# Reshaping a minibinder around a target tryptophan

A tryptophan sits on a strand of the molybdopterin synthase catalytic subunit from Ceratobasidiaceae, in a site that mixes oily side chains with plenty of lysines. Our 88-residue minibinder lays two helices against that site. Every structure and outcome here comes from computation, not measurement.

Target: MSETILSESIDLELSEALNGDSFSLSHSSLDINKIMDSVRDDGAGALAIFVGTTRDNFNGKKVTRLEYEAYSKLAIKSMAKIAADARKLEVPPHDFGPTSSTPTLTNAALLTRIAIHHRLGEVPVGEASIVIAVTSPHRRESFYVCEWILEQVKMKTPIWKREWYAEDEPSSEAVWKANFPSQKTR

Starting binder: SEEEEERKYLISKAYKLLGEIAELADEYDELEKKGKESSKKEMKETEEDIELYIEALQEVLKKLKIKINLKNKKPADIVKLVKEELEQ

Modelled complex:
Amino acid sequence: MSETILSESIDLELSEALNGDSFSLSHSSLDINKIMDSVRDDGAGALAIFVGTTRDNFNGKKVTRLEYEAYSKLAIKSMAKIAADARKLEVPPHDFGPTSSTPTLTNAALLTRIAIHHRLGEVPVGEASIVIAVTSPHRRESFYVCEWILEQVKMKTPIWKREWYAEDEPSSEAVWKANFPSQKTR
Amino acid sequence: SEEEEERKYLISKAYKLLGEIAELADEYDELEKKGKESSKKEMKETEEDIELYIEALQEVLKKLKIKINLKNKKPADIVKLVKEELEQ
Repeated sequence: MSETILSESIDLELSEALNGDSFSLSHSSLDINKIMDSVRDDGAGALAIFVGTTRDNFNGKKVTRLEYEAYSKLAIKSMAKIAADARKLEVPPHDFGPTSSTPTLTNAALLTRIAIHHRLGEVPVGEASIVIAVTSPHRRESFYVCEWILEQVKMKTPIWKREWYAEDEPSSEAVWKANFPSQKTR
Repeated sequence: SEEEEERKYLISKAYKLLGEIAELADEYDELEKKGKESSKKEMKETEEDIELYIEALQEVLKKLKIKINLKNKKPADIVKLVKEELEQ
């Protein structure tokens, strides 16, 4: 009965009560303002956000939409693990880094809240497919960790995308059939 | 061709899953080296995650029509064996 885990892109949410982190996979549009609000904290002086949107082009072709599928149960656990690992990072010092009593601090002492929310299914051109928001006392850690999380999600989470190029095909249905296993096995 | 694009997509799924299996196996080994009772919970959770990733990998291999026996193999051996099969 493993077909369910492979084919099942289901909506899931996870909220961690201790640190206020939130994670989701959703077929609904991502509510960027709600996600930003979820990471706000009076002790955080910085909020960094990344919004990944669908571009209208790829390799010279017009892209009409992306489609995402996931192993949702694995993906949400992976997002939570990535957030936990983010708090263990040593952020390289820069002129704009936080003031510290040691050369580097664990991110658990500096990060406030982390949100990682990914859309499933069809994501039209211009709409958000992923939102990552990170708060911390100072801007260096927020930006560094936000970018690091994006790279970890892209590399590690079991979420996959497909691009659709309806303008270059006889029809969008024909393109859809070409992006999945052909029924011609003989 | 469209069939080649679908196969490439499924192969990319498999490689991502293999990468995570390998990484989790390394984490399990690191926890085991600590050898403390406090690590047993994390080791159990990591082992359960590995099993879920292997189950997902088997579904992708089934869609690729790759018949391979992963039973009773260590995660690192599974990664090596499946990578060799995918490169054929």

The tryptophan is the target's W160, and the binder's Y9, K13, K16 and L17 gather around it from helix 1. Helix 2 covers the target's L6, Y71 and L74, with salt bridges around the edges. Each mutant carries several binder swaps and is compared with the reference, the best design so far.

## L17->E, V60->L, K63->P

Following these swaps, the binder is predicted to bind far more weakly. The model cannot place it with confidence, so there are no new contacts to read. In the reference, L17 rests on the target's Y71 and W160, V60 grazes its L6 and Y71, and K63 has no steady partner. A charge against those rings could be costly, as could a proline in helix 2. The starting design remains the reference.

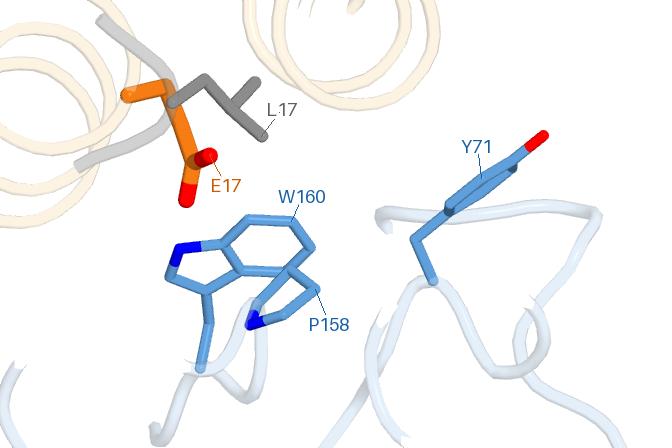
L17->E near the target's Y71, P158 and W160, with the old side chain gray, the new one orange and target residues blue. The close-ups each come from a single predicted structure, whose polar contacts are dashed; the text counts only contacts that most of the models share.

## I11->T, S12->K, L52->Q

Predicted engagement of the target intensifies with this mutant. On helix 2, L52 only packed against the target's L74. Q52 keeps that contact, reaches the target's I5 and hydrogen bonds to its K77. Glutamine plausibly suits a border between oily and charged surface, having a carbon stem and a polar tip.

On helix 1, position 11 stays off the target and position 12 still just brushes W160. Q52 is the visible change, though nothing isolates it. All three swaps enter the new reference.

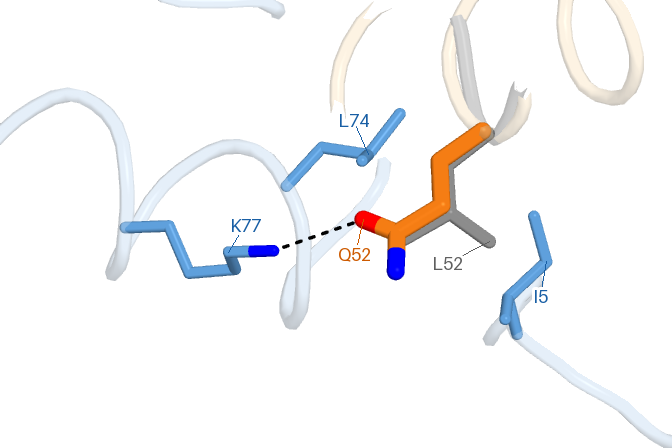
L52->Q with the target's I5, L74 and K77.

## K8->A, Q52->E, E59->H

This change hurts predicted binding badly. E52 turns the hydrogen bond with the target's K77 into a salt bridge and keeps L74, but loses I5. The binder's E59 packed on the target's L6 and Y71 and hydrogen bonded to that tyrosine, whereas H59 touches I5 and L6 and lets Y71 go.

Losing the tyrosine may matter. Binder position 8 has no steady target contact either way, so contacts cannot reveal its role. The reference stays.

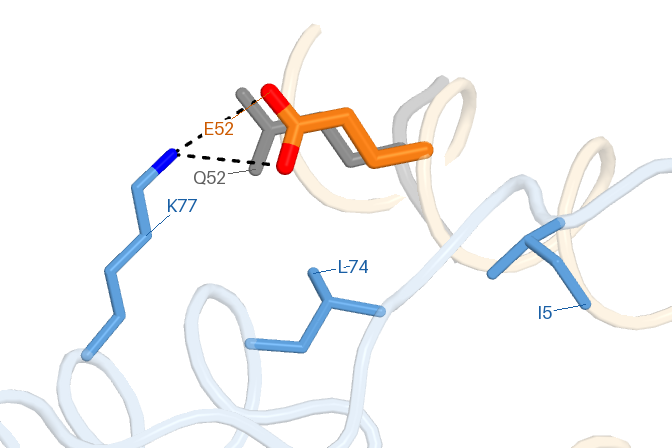
Q52->E beside the target's I5, L74 and K77.

## D49->S, L57->V, E59->H

The model says these helix 2 swaps greatly weaken the interface, and the binder takes a different pose. S49 lies against the target's L74, without the salt bridge D49 made to K77. H59 leaves the target's L6 and Y71 for W160.

Position 57 has no steady target contact before or after, though valine favors helices less than leucine does. Losing two polar anchors together may be what lets the binder shift. Nothing carries forward.

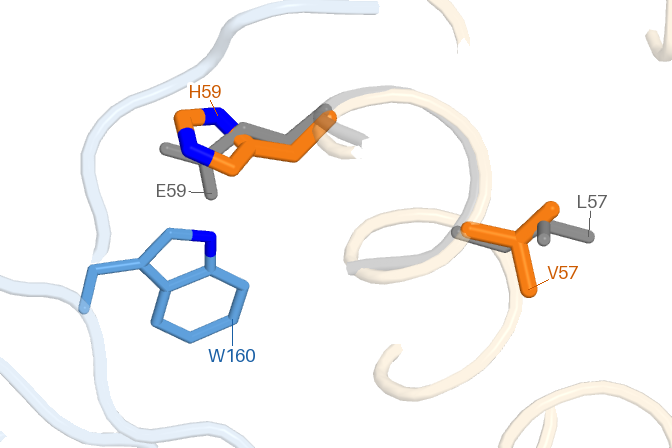
E59->H and L57->V with the target's W160, the old binder overlaid on the new pose.

## Q52->T, E59->D, V60->Y

With these swaps, the binder is expected to bind much more weakly, and no reliable pose emerges. Threonine and aspartate are shorter than the residues they replace, so they may fall short of the hydrogen bonds to the target's K77 and Y71. Meanwhile, a bulky ring arrives where V60 only skimmed Y71. The reference is unchanged.

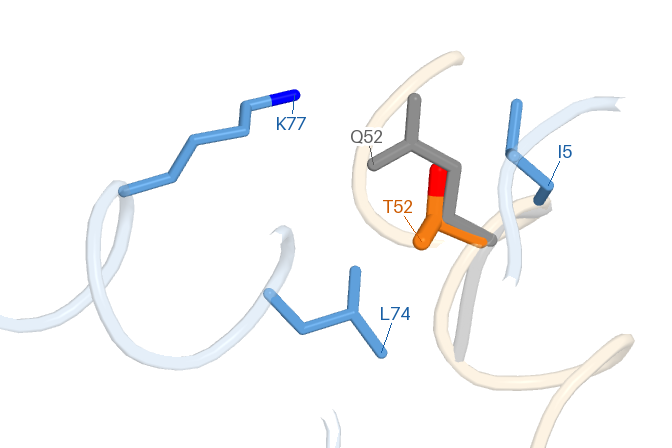
Q52->T with the target's I5, L74 and K77, the mutant overlaid on the earlier design's pose.

## E20->A, E55->D, A56->G

Predicted engagement persists about unchanged in this mutant. A20 gives up a faint touch on the target's K156, and D55 loses the packing E55 had with its I5 and L6. Where A56 rested on the target's Y71, G56 makes a backbone hydrogen bond to it, and the binder's L17 now packs on that ring too.

The gains may offset the losses, or the lost contacts may be worth little. We keep the reference.

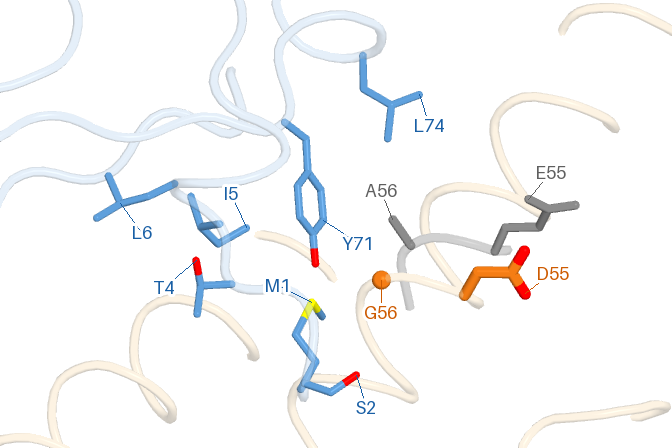
A56->G and E55->D near the target's I5, L6, Y71 and L74.

## Y9->W, K13->F, E59->F

This trio does heavy damage to predicted binding and leaves the binder's position uncertain. In the reference, Y9 packs on the target's E69, W160 and R162 and hydrogen bonds to E69, while K13 salt bridges to that same glutamate and leans on W160.

Phenylalanine can replace neither K13's charge nor E59's hydrogen bond to the target's Y71, and tryptophan lacks Y9's hydroxyl. Extra aromatic surface apparently cannot make up for that polar pairing. The mutant is dropped.

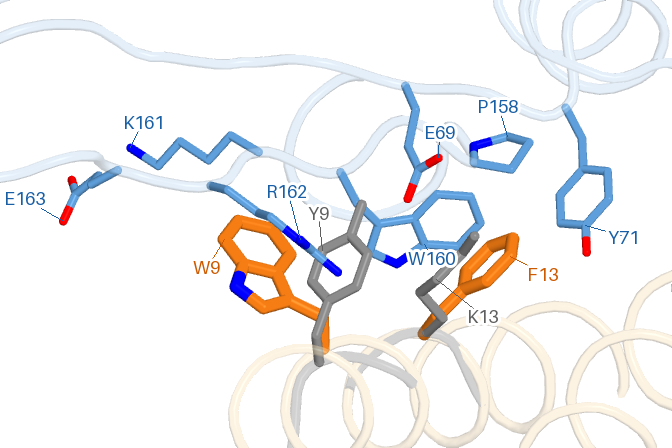
Y9->W and K13->F near the target's E69, W160 and R162, the mutant overlaid on the earlier design's pose.

## E20->D, Y53->I, E59->Q

According to the model, these swaps sharply weaken the interface, and it finds no convincing pose. The binder's Y53 spans the target's L74 and P158, a reach that isoleucine may lack. E20 was only grazing the target's K156, and glutamine could in principle keep E59's hydrogen bond to Y71. That makes the lost ring a reasonable but unproven suspect. The reference stands.

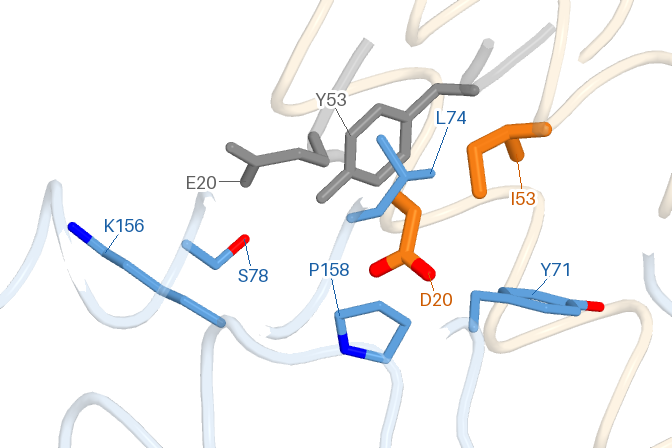
Y53->I and E20->D near the target's L74, K156 and P158.

## E6->L, K13->Y, Y53->K

After these swaps, computed binding is far weaker, with no trustworthy pose. Two salt bridges become impossible, from the binder's E6 to the target's R162 and from its K13 to the target's E69. A charged lysine also replaces the ring covering the target's L74 and P158. Any of these could contribute, and none is kept.

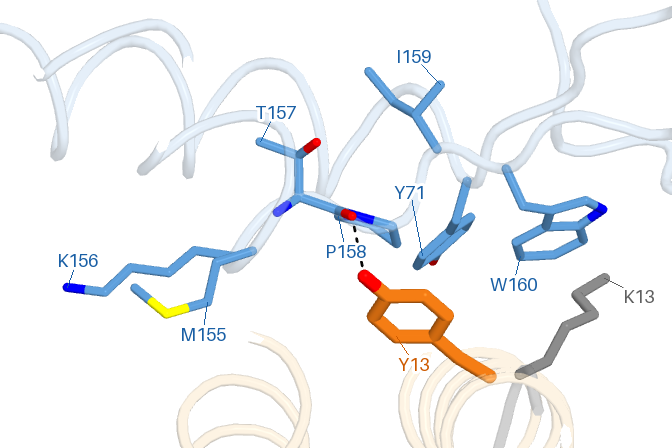
K13->Y near the target's Y71, P158 and W160.

## Y9->E, Q52->F, E55->L

Modelled engagement wanes steeply for this mutant, and the pose changes. E9 only brushes the target's M155, giving up Y9's hold on E69, W160 and R162. In the old pose, its negative charge would have faced the target's E69.

F52 packs on the target's E8, Y71 and L74 but cannot hydrogen bond to K77, and L55 lands on Y71, away from I5 and L6. The new oily contacts seem a poor trade for the old anchors. We stay with the reference.

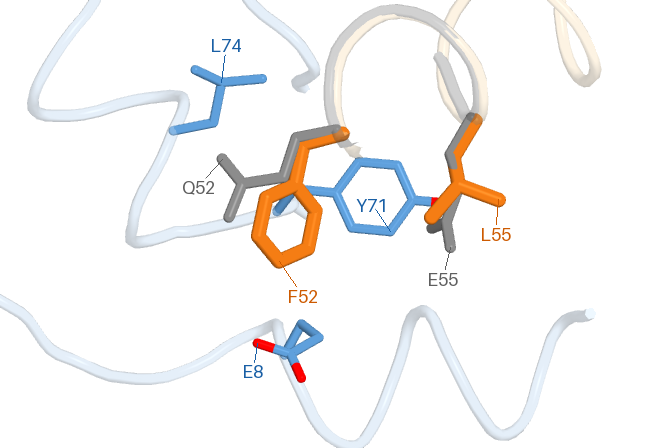
Q52->F and E55->L with the target's E8, Y71 and L74, the old binder overlaid on the new pose.

## S38->E, D49->S, E59->Q

This change hurts predicted binding. Q59 preserves the hydrogen bond to the target's Y71 and the contact with L6, though it packs less on the tyrosine. Position 38 stays clear of the target. The most obvious loss is D49's salt bridge to the target's K77, which serine replaces with nothing steady. Both mutants carrying S49 have fared worse, suggesting the acid is useful. The reference holds.

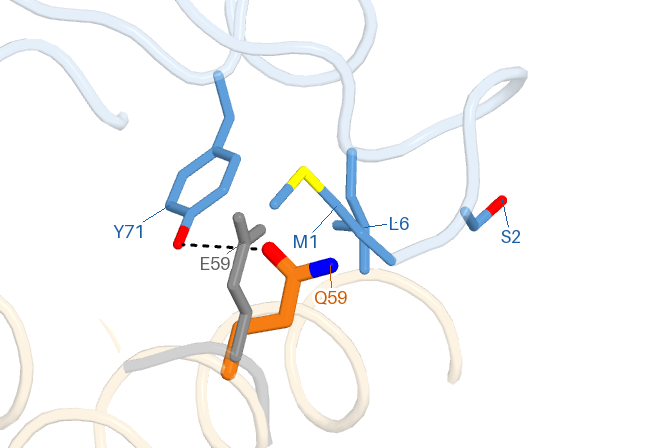
E59->Q beside the target's L6 and Y71.

## K13->Q, L17->F, E55->D

The model says this set weakens the interface and alters the pose. Q13 hydrogen bonds to the target's W160 and the backbone of T157, but K13's salt bridge to E69 is gone. F17 adds the target's P158 to the W160 contact that leucine had, and D55 sits on Y71 instead of I5 and L6.

D55 was tolerated in an earlier mutant, so suspicion falls mainly on the helix 1 pair. These swaps are left behind.

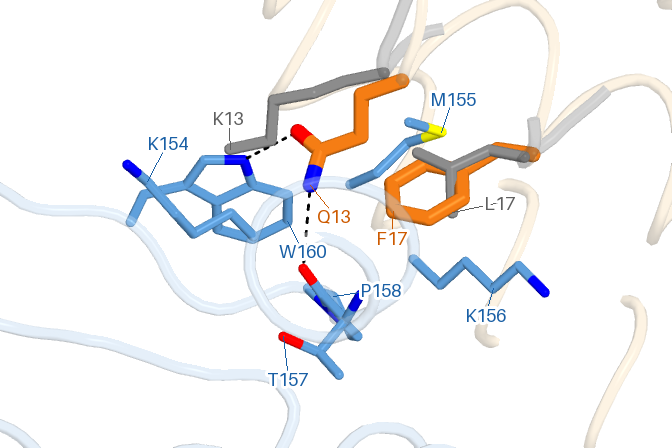
K13->Q and L17->F near the target's T157, P158 and W160, the old binder overlaid on the new pose.

## E20->Q, L24->F, E37->P

Following these swaps, the binder is predicted to bind more strongly. Q20 settles against the target's K156, which E20 hardly reached. F24 packs on the target's K81, where L24 made no steady contact. A lysine's long carbon stem offers a good surface for a ring or a neutral side chain, which may explain the gain.

P37, early in helix 2, stays off the target. Elsewhere, the binder's K16 gains packing on the target's T157, while E59 comes close to the like-charged E8 of the target. The three swaps share the credit and form the new reference.

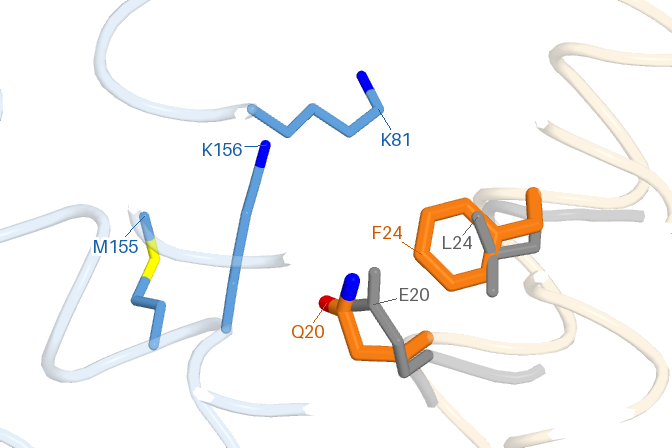
E20->Q and L24->F with the target's K81, M155 and K156.

## S38->E, Q52->E, E59->H

Computed engagement holds about level in this mutant. E52 salt bridges to the target's K77 and packs on I5 as well as L74. H59 removes the like-charge pairing with the target's E8, packs on L6, E8 and Y71, and keeps the hydrogen bond to Y71. E38 makes no steady contact.

Against that, the binder's K16 loses its packing on T157 and its E27 loses a salt bridge to K81, perhaps cancelling the gains. The same swaps at 52 and 59 accompanied a large drop earlier, so their surroundings seem to matter. The reference is retained.

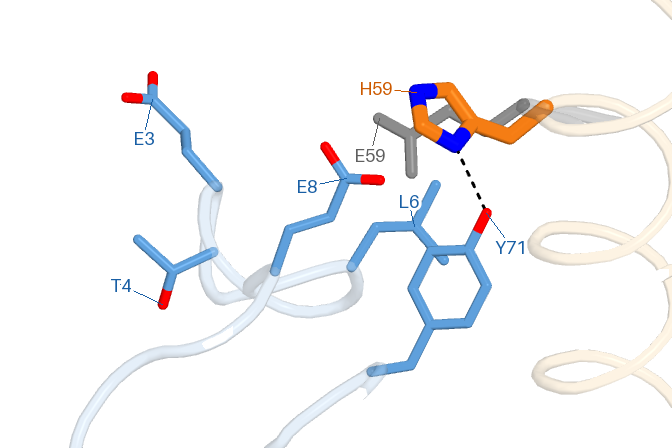
E59->H near the target's L6, E8 and Y71.

## L17->H, Q52->K, E59->Y

This combination is very harmful to predicted binding, and no dependable pose results. Histidine puts a polar ring where L17 met the target's W160. Lysine at 52 would face the target's K77, turning a hydrogen bond into likely repulsion, and tyrosine at 59 may crowd the target's Y71. None carries forward.

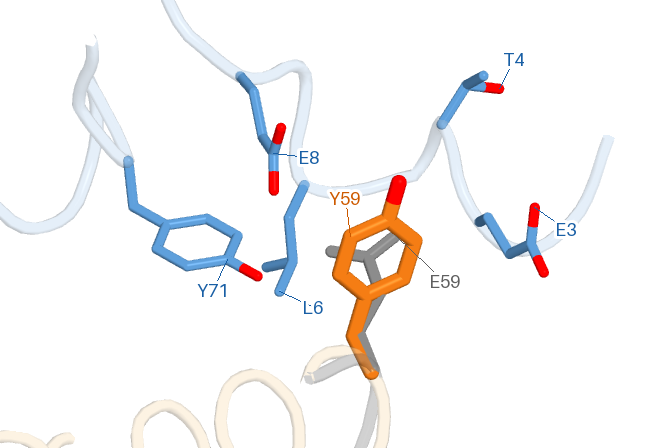
E59->Y near the target's L6, E8 and Y71, the mutant overlaid on the earlier design's pose.

## E42->K, Q52->E, E59->H

The model says these swaps leave the interface about as strong as before. E52 again pairs with the target's K77 and packs on L74, while H59 touches L6 and keeps both packing and hydrogen bond with Y71. On helix 2, E42 only skimmed the target's K88, and K42 now sits near its like-charged K81. The binder's K16 also loses its packing on T157. With no net gain, the reference stays.

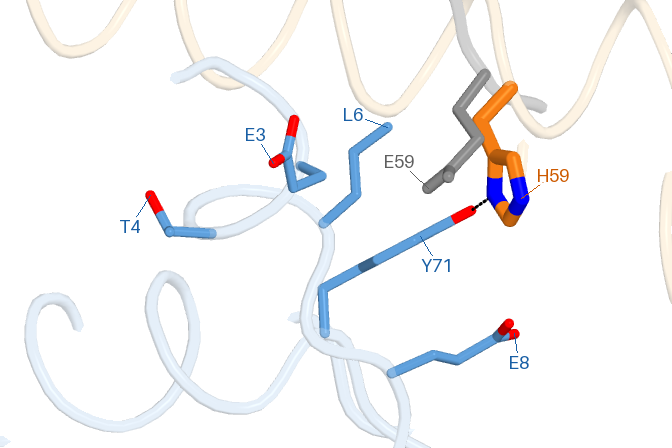
E59->H with the target's L6, E8 and Y71.

## What this target wants

The best design carries I11->T, S12->K, L52->Q, E20->Q, L24->F and E37->P. It has a confidently modelled interface and is predicted to bind far better than the start.

Final binder: SEEEEERKYLTKKAYKLLGQIAEFADEYDELEKKGKPSSKKEMKETEEDIEQYIEALQEVLKKLKIKINLKNKKPADIVKLVKEELEQ

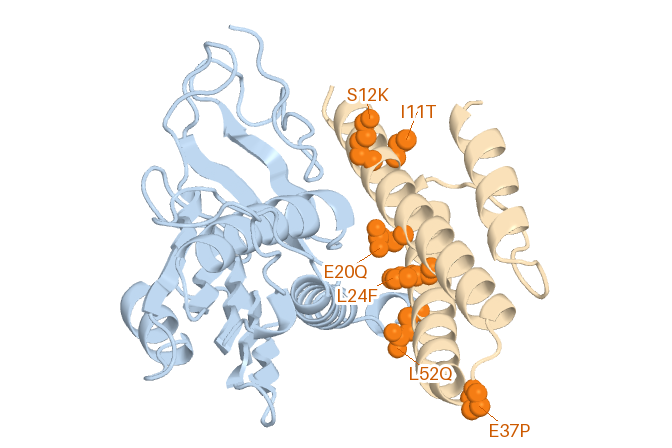
The final complex, with the target pale blue, the binder pale orange and side chains that differ from the start as orange spheres.

On helix 1, the predictions favor keeping Y9, K13 and L17 around the target's W160, with the first two also securing E69. The binder's K16, never swapped, hydrogen bonds to the backbone of the target's K154, T157 and I159. Farther along, Q20 and F24 lie on the target's K156 and K81, while binder acids at 6, 23 and 27 pair with R162, K156 and K81.

On helix 2, they favor an acid at 49 and glutamine or glutamate at 52 for the target's K77, a tyrosine at 53 over L74 and P158, and a small residue at 56. Position 59 does best with a hydrogen bond to Y71, from glutamate or, in some settings, histidine.

Since the swaps came in groups, the warnings are inferences too. The predictions argue against trading polar anchors for oily bulk, putting polar residues at binder position 17, and facing the target's E69 or K77 with a like charge.